# Editing a minibinder against a Chlorobiales protein

The starting design is an 84-residue minibinder that lays helices 1 and 3 against a putative restriction endonuclease domain-containing protein from Chlorobiales.

Target sequence: MPLSDFREWTPEDGFKYEWDNGILKTTSGMKNKERLIVSRLSRQFARTKAYQAGGELLPETDTLFAPVNKVRIPDLAFFTYEQLLQSEKGDEPIPAFVIEIISPTNTADESQTKLADYFSSDVQVVWEIFPKNKLVRVYTSLKAVTICTGDDVCSAAPAIADFTITPNQLFS

Starting binder: RDFRPLRAFLILQFARYRRYLSPVDALLAFRDVARGRDPRPPDRSAAQRRALRRLIRRLKRFLARRYGARDDEEALAIFADFMR

The predicted pose of the binder on its target:
Amino acid sequence: MPLSDFREWTPEDGFKYEWDNGILKTTSGMKNKERLIVSRLSRQFARTKAYQAGGELLPETDTLFAPVNKVRIPDLAFFTYEQLLQSEKGDEPIPAFVIEIISPTNTADESQTKLADYFSSDVQVVWEIFPKNKLVRVYTSLKAVTICTGDDVCSAAPAIADFTITPNQLFS
Amino acid sequence: RDFRPLRAFLILQFARYRRYLSPVDALLAFRDVARGRDPRPPDRSAAQRRALRRLIRRLKRFLARRYGARDDEEALAIFADFMR
């Protein structure tokens, strides 16, 4: 299926779909825990200089990762104000920071593929949030991860220098 | 209610659908959906109607996750507040 056909296509089954080099793939549906996590992250983001400068941390935003020829829908993606201005002109920006909320239905292979796609596309920071295990993996490259639990500080630096939260804040 | 995230979402989504939908056409269709009307008026092409259905489904998912809408009725109410 060409990208143009994917953009005109409406799923009949209610699933969320991504496009991978001509192939449709389903992704996870929404859960109540995900809604609270998104709310808490949004409130914390509103305190940042990036927010004050006009940047946004957005859920459910279809994003073309042209370097890997995929449309993915990150659970949350950060776009700068300049990227939003460029998007009004028709550009399709790539977020510097992505959050994925991991459920039991996600496989390790698919999660690793997503990380590779993001870093190959120059995403700077990726968080993998594990609500069931109450931990966050903070990646700054494919080979650099910090595992945060409890009161450990999850940082979106360098993508968002002052965006931080602890697992205790995120999962309470 | 802070509608900055919704505006940014719409800007990003309209960039993807510029070939099929003007921003004005899309906002009018969203308004019709928010008022309980069919978003498929007879003056749109089949391709435009399909693109609009996809945008509306994506909009509803966005409103559920970012603004806490629990169903379509709540999502439409939030969007109606935005359009005021």

On helix 1, Ala8 and Leu12 cover a largely hydrophobic patch that includes target Leu58, Phe79 and Leu84. Helix 3 sets Phe62 against target Leu58 and Pro59, while its arginines pair with target Glu8, Glu60 and Asp62.

Every structure here, and every gain, loss or tie, is computed rather than measured. Each candidate is compared with the parent, meaning the best design so far.

## The contact faces of helices 1 and 3

The edit p.Ala51Arg makes predicted binding weaker. On helix 3, Ala51 only grazes target Arg7 and Glu8, whereas arginine forms a salt bridge with Glu8. However, binder Tyr20 loses its hold on that glutamate, and binder Ala15 leaves target Gly90. The new pair may cost more than it contributes.

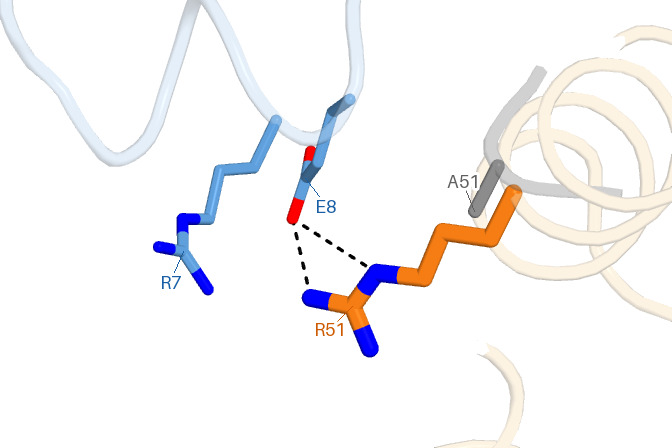
The edit p.Ala51Arg beside target Arg7 and Glu8, with the old side chain gray, the new one orange and target residues blue. Only one of the repeated predictions is pictured each time, with dashes for its possible hydrogen bonds; a bond that most other predictions lack is treated as absent in the text.

In the binder, p.Phe9Met is expected to lower affinity sharply. Phe9, on helix 1, rests against target Thr61, and flexible methionine may be a poor substitute for its flat ring. The candidate yields no reliable bound structure, so its contacts are unknown.

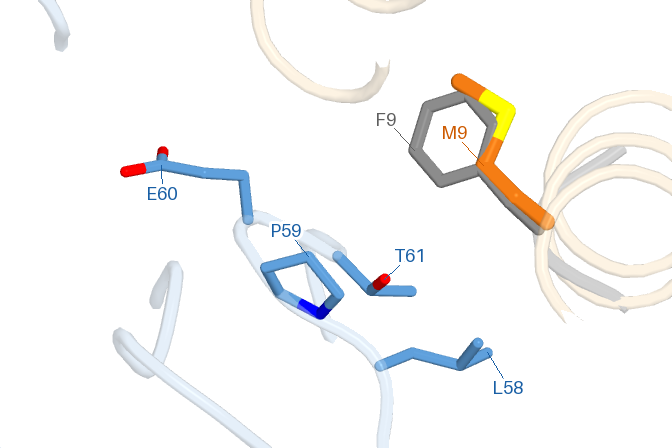
The edit p.Phe9Met near target Leu58, Pro59, Glu60 and Thr61.

Where p.Arg58Tyr is made, modelled affinity slips. Arg58 reaches from helix 3 to form salt bridges with target Glu60 and Asp62, hydrogen-bond to the Glu60 backbone and touch Ile73. Tyrosine keeps only the packing against Asp62, which suggests that this acidic spot needs the positive charge.

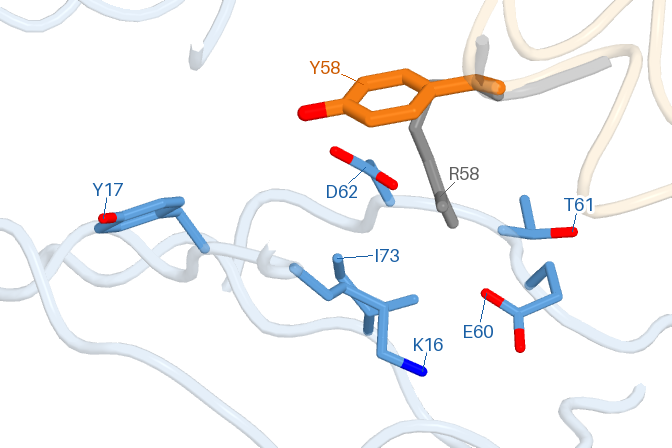
The edit p.Arg58Tyr among target Glu60, Asp62, Ile73 and their neighbours.

The edit p.Arg18Ser makes computed binding much weaker. Arg18, on helix 1, lies against Gly90 in a target loop, while the serine candidate cannot be placed with confidence. Serine may lack the reach, but this modest contact does not explain so large a loss.

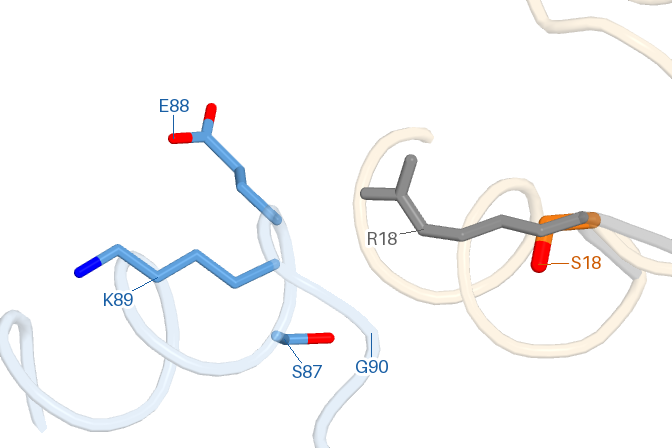
The edit p.Arg18Ser, overlaid on the parent's pose, beside target Ser87, Glu88, Lys89 and Gly90.

Introducing p.Ala8Leu is expected to cut affinity severely. Ala8 tucks its methyl group against target Glu56, Leu58 and Leu84. With leucine, no dependable arrangement of the complex emerges. The site is largely greasy, but it probably has no room for a bigger side chain.

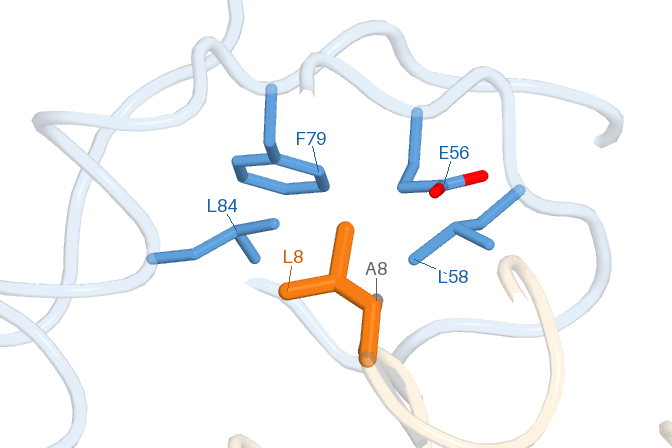
The edit p.Ala8Leu, overlaid on the parent's pose, with target Glu56, Leu58, Phe79 and Leu84.

## Along helix 3

With p.Arg65Lys, predicted affinity climbs, and this candidate becomes the parent. Both side chains lie against target Met30, Pro59 and Glu60 and pair with the Glu60 charge. Lysine adds a salt bridge to target Glu34 and avoids arginine's close approach to positively charged target Lys16. Better charge placement may help, although neither difference persists in later parents.

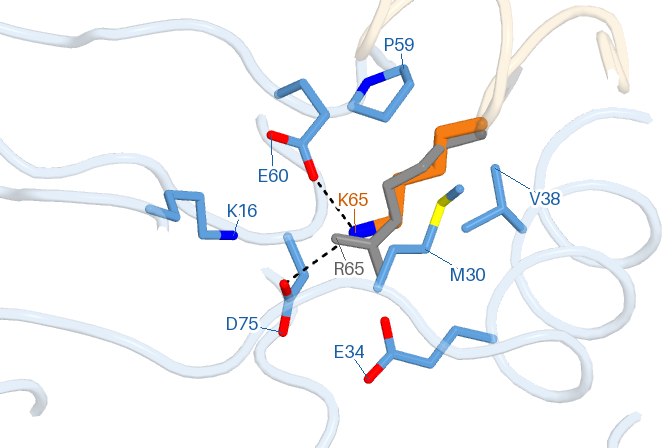
The edit p.Arg65Lys with target Lys16, Met30, Glu34, Pro59 and Glu60 around it.

On the Lys65 parent, p.Ala51Arg makes modelled binding weaker. Arginine again turns a glancing contact with target Glu8 into a salt bridge. Helix 1 gains backbone hydrogen bonds through Gln13 and Arg18, but binder Arg16 loses its bond to the target Asp62 backbone, and binder Ala15 leaves target Ser87 and Gly90. The edit appears to disturb how the other helix sits.

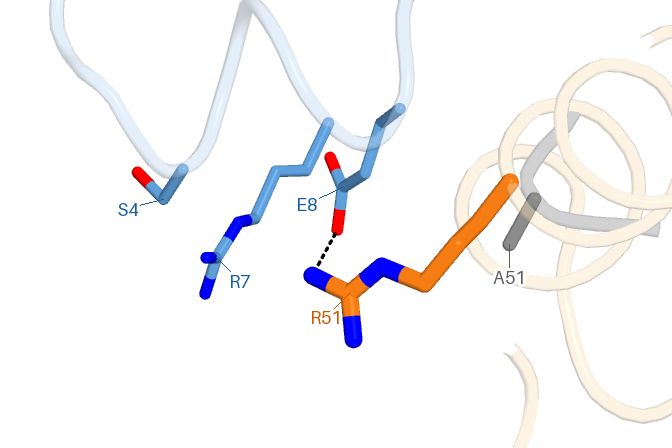
The edit p.Ala51Arg on the Lys65 parent, near target Ser4, Arg7 and Glu8.

In the binder, p.Arg57Tyr is expected to raise affinity greatly, and it is carried forward. Arg57 touches target Pro11 and hydrogen-bonds to its backbone. Tyrosine gives up that bond but covers both Thr10 and Pro11, while binder Arg54 gains contact with target Trp9. Aromatic rings often stack well on proline, so a closer fit to this loop is a plausible reason.

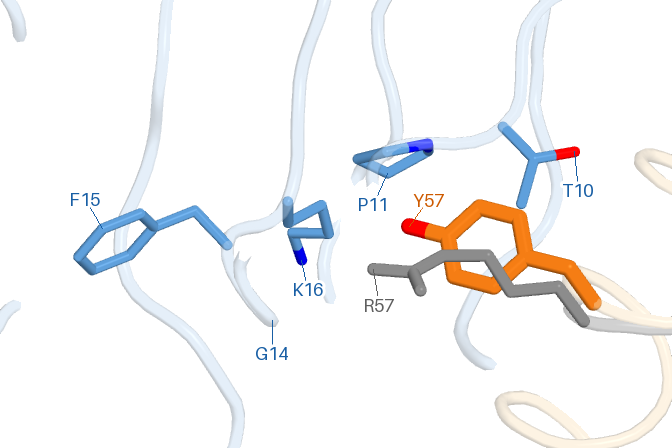
The edit p.Arg57Tyr beside target Thr10, Pro11, Gly14, Phe15 and Lys16.

Where p.Ala51Arg is added to the Tyr57 and Lys65 parent, computed affinity drops. Alanine's faint contact again gives way to a salt bridge with target Glu8. Binder Gln13 and Arg54 gain contacts, but Phe9, Ile11 and Ala15 lose theirs with target Thr61, Ser87 and Gly90, respectively. On each parent, this attractive charge pair comes with lost helix 1 packing.

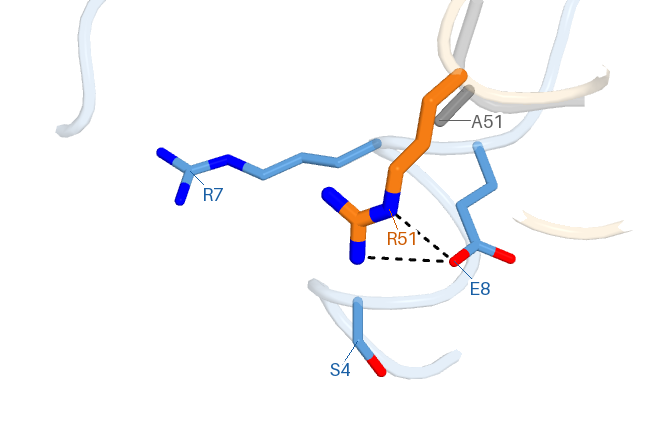
The edit p.Ala51Arg on the Tyr57 and Lys65 parent, near target Ser4, Arg7 and Glu8.

## The rim and beyond

The edit p.Pro23Leu makes predicted binding weaker. Neither residue keeps a consistent contact with the target from this helix 2 position, so the contacts offer no explanation. Proline's rigid backbone may help shape the binder.

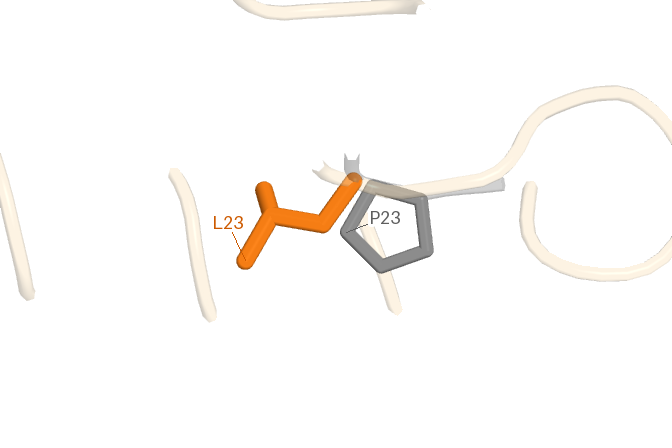
The edit p.Pro23Leu, with no target residue near enough to draw.

The binder edit p.Ala47Ser is expected to leave affinity about the same, so the parent stays. Ala47, on helix 3, skims target Glu8, and serine's hydroxyl hydrogen-bonds to it. Binder Arg16 also picks up target Glu92. A hydrogen bond at the rim may do little more than replace one with water.

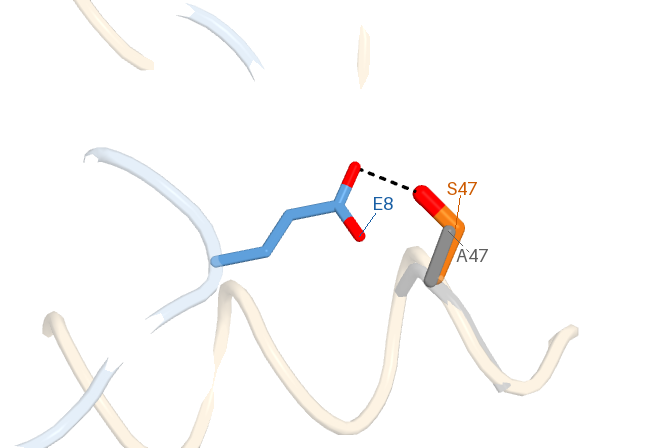
The edit p.Ala47Ser next to target Glu8.

With p.Ala69Tyr, modelled affinity falls. From the loop after helix 3, alanine and tyrosine alike only brush target Arg35. The larger ring gains no real grip, and the contacts leave the decline unexplained.

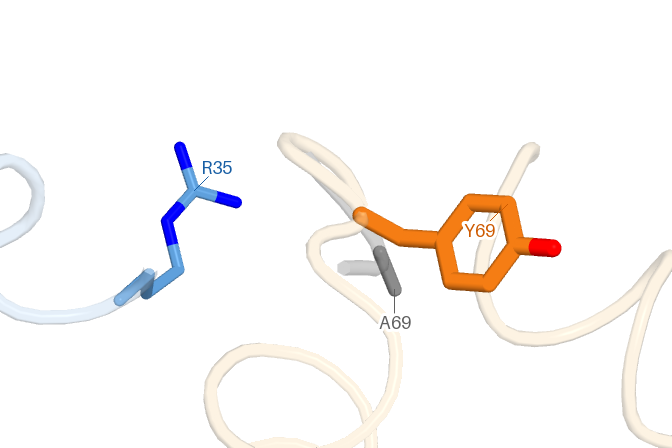
The edit p.Ala69Tyr next to target Arg35.

## Around target Pro59

The edit p.Arg66Leu makes computed binding far weaker. Arg66, on helix 3, leans on target Pro59, and the leucine candidate has no trustworthy docked structure. Arginine's length or charge may matter, though no salt bridge is seen here.

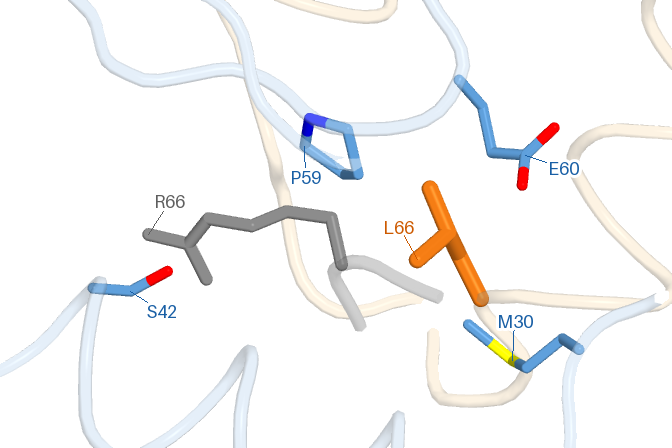
The edit p.Arg66Leu, overlaid on the parent's pose, with target Met30, Ser42, Pro59 and Glu60.

In the binder, p.Lys65Trp is expected to leave affinity essentially intact, and Lys65 is retained. Tryptophan keeps lysine's packing against target Met30, Val38, Pro59 and Glu60 and extends it to Lys31 and Arg35. It sheds both the salt bridge to target Glu60 and the like-charge approach to Lys16. Broader packing may offset the lost charge pair, although contacts shift elsewhere too.

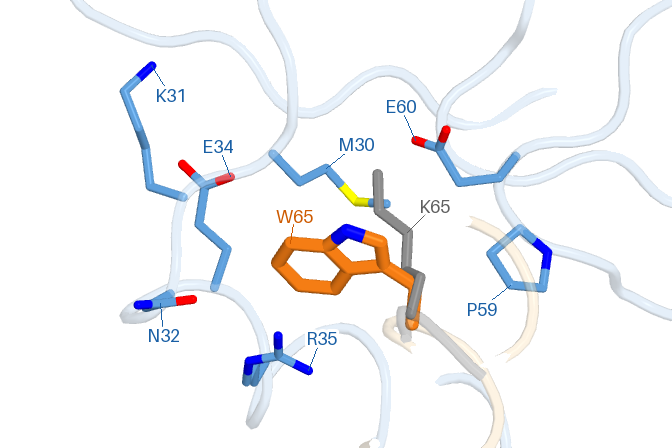
The edit p.Lys65Trp among target Met30, Lys31, Arg35, Pro59 and Glu60.

## The middle of helix 1

Where p.Ile11Asn is made, predicted affinity is roughly preserved, and the parent is unchanged. Ile11 touches target Ser87 and Glu88, while asparagine keeps only Glu88 and hydrogen-bonds to it. Elsewhere, binder Arg4 gains target Gly54 and binder Ala8 loses target Leu58. This polar edge seems to accept either packing or hydrogen bonding.

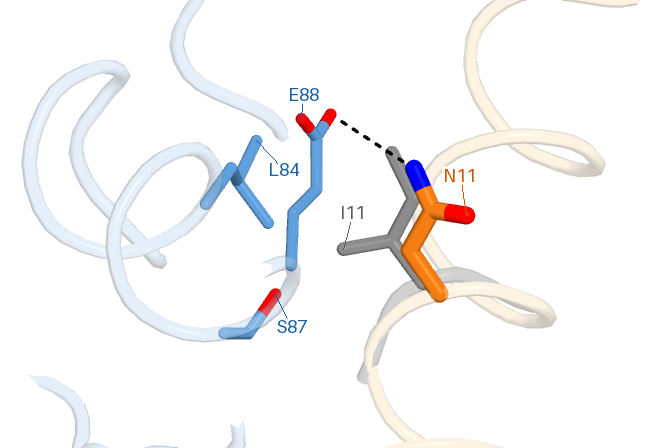
The edit p.Ile11Asn beside target Leu84, Ser87 and Glu88.

The edit p.Gln13Lys makes modelled binding weaker. Gln13 scarcely reaches target Asp62, whereas lysine lies against it and bonds to its backbone without forming a salt bridge. Meanwhile, binder Phe9, Ile11 and Ala15 lose contact with target Thr61, Ser87 and Gly90. As with Arg51, a local gain seems to unsettle helix 1.

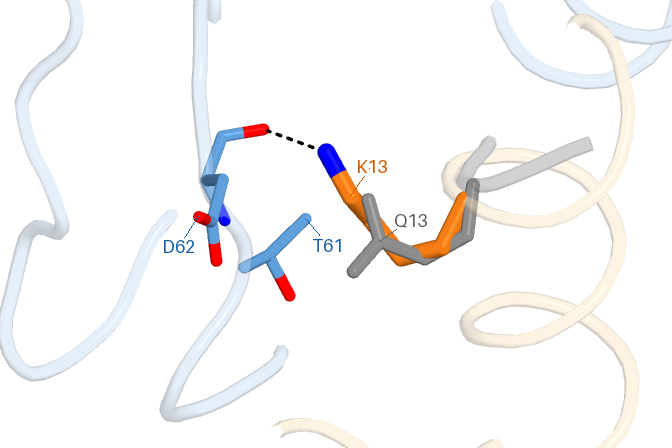
The edit p.Gln13Lys beside target Thr61 and Asp62.

## The whole interface

The best design carries p.Arg65Lys and p.Arg57Tyr. It is predicted to bind far better than the starting design, and its interface is modelled with confidence.

Final binder: RDFRPLRAFLILQFARYRRYLSPVDALLAFRDVARGRDPRPPDRSAAQRRALRRLIYRLKRFLAKRYGARDDEEALAIFADFMR

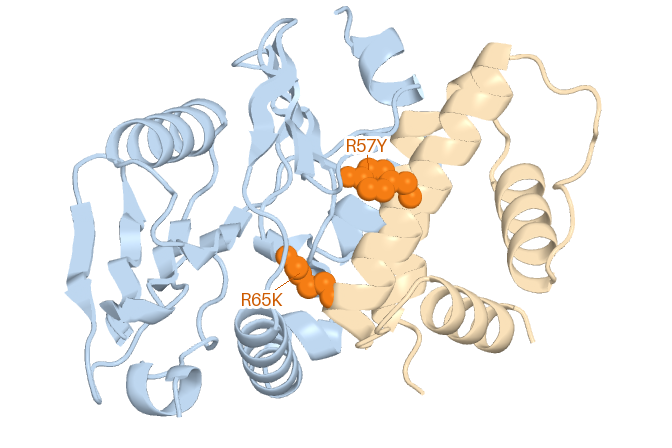
The final complex, with the target pale blue, the binder pale orange and the edited Tyr57 and Lys65 side chains as orange spheres.

On binder helix 1, the predictions favor a small Ala8 against the hydrophobic patch, an aromatic Phe9 by target Thr61 and a long Arg18 by target Gly90. Binder Leu12 and Phe62 supply further hydrophobic packing, though neither is tested by an edit.

On helix 3, they favor an aromatic Tyr57 over target Thr10 and Pro11, a positive Arg58 between target Glu60 and Asp62, and Arg66 against target Pro59. Binder position 65 does better with lysine than arginine, and tryptophan roughly matches lysine. Positions 11 and 47 tolerate asparagine and serine, respectively.

The predictions argue against leucine at binder positions 8 and 23, tyrosine at 69, arginine at 51 and lysine at 13. Those last two edits suggest a broader rule for this target: avoid a new polar contact if it costs the packing that seats helix 1.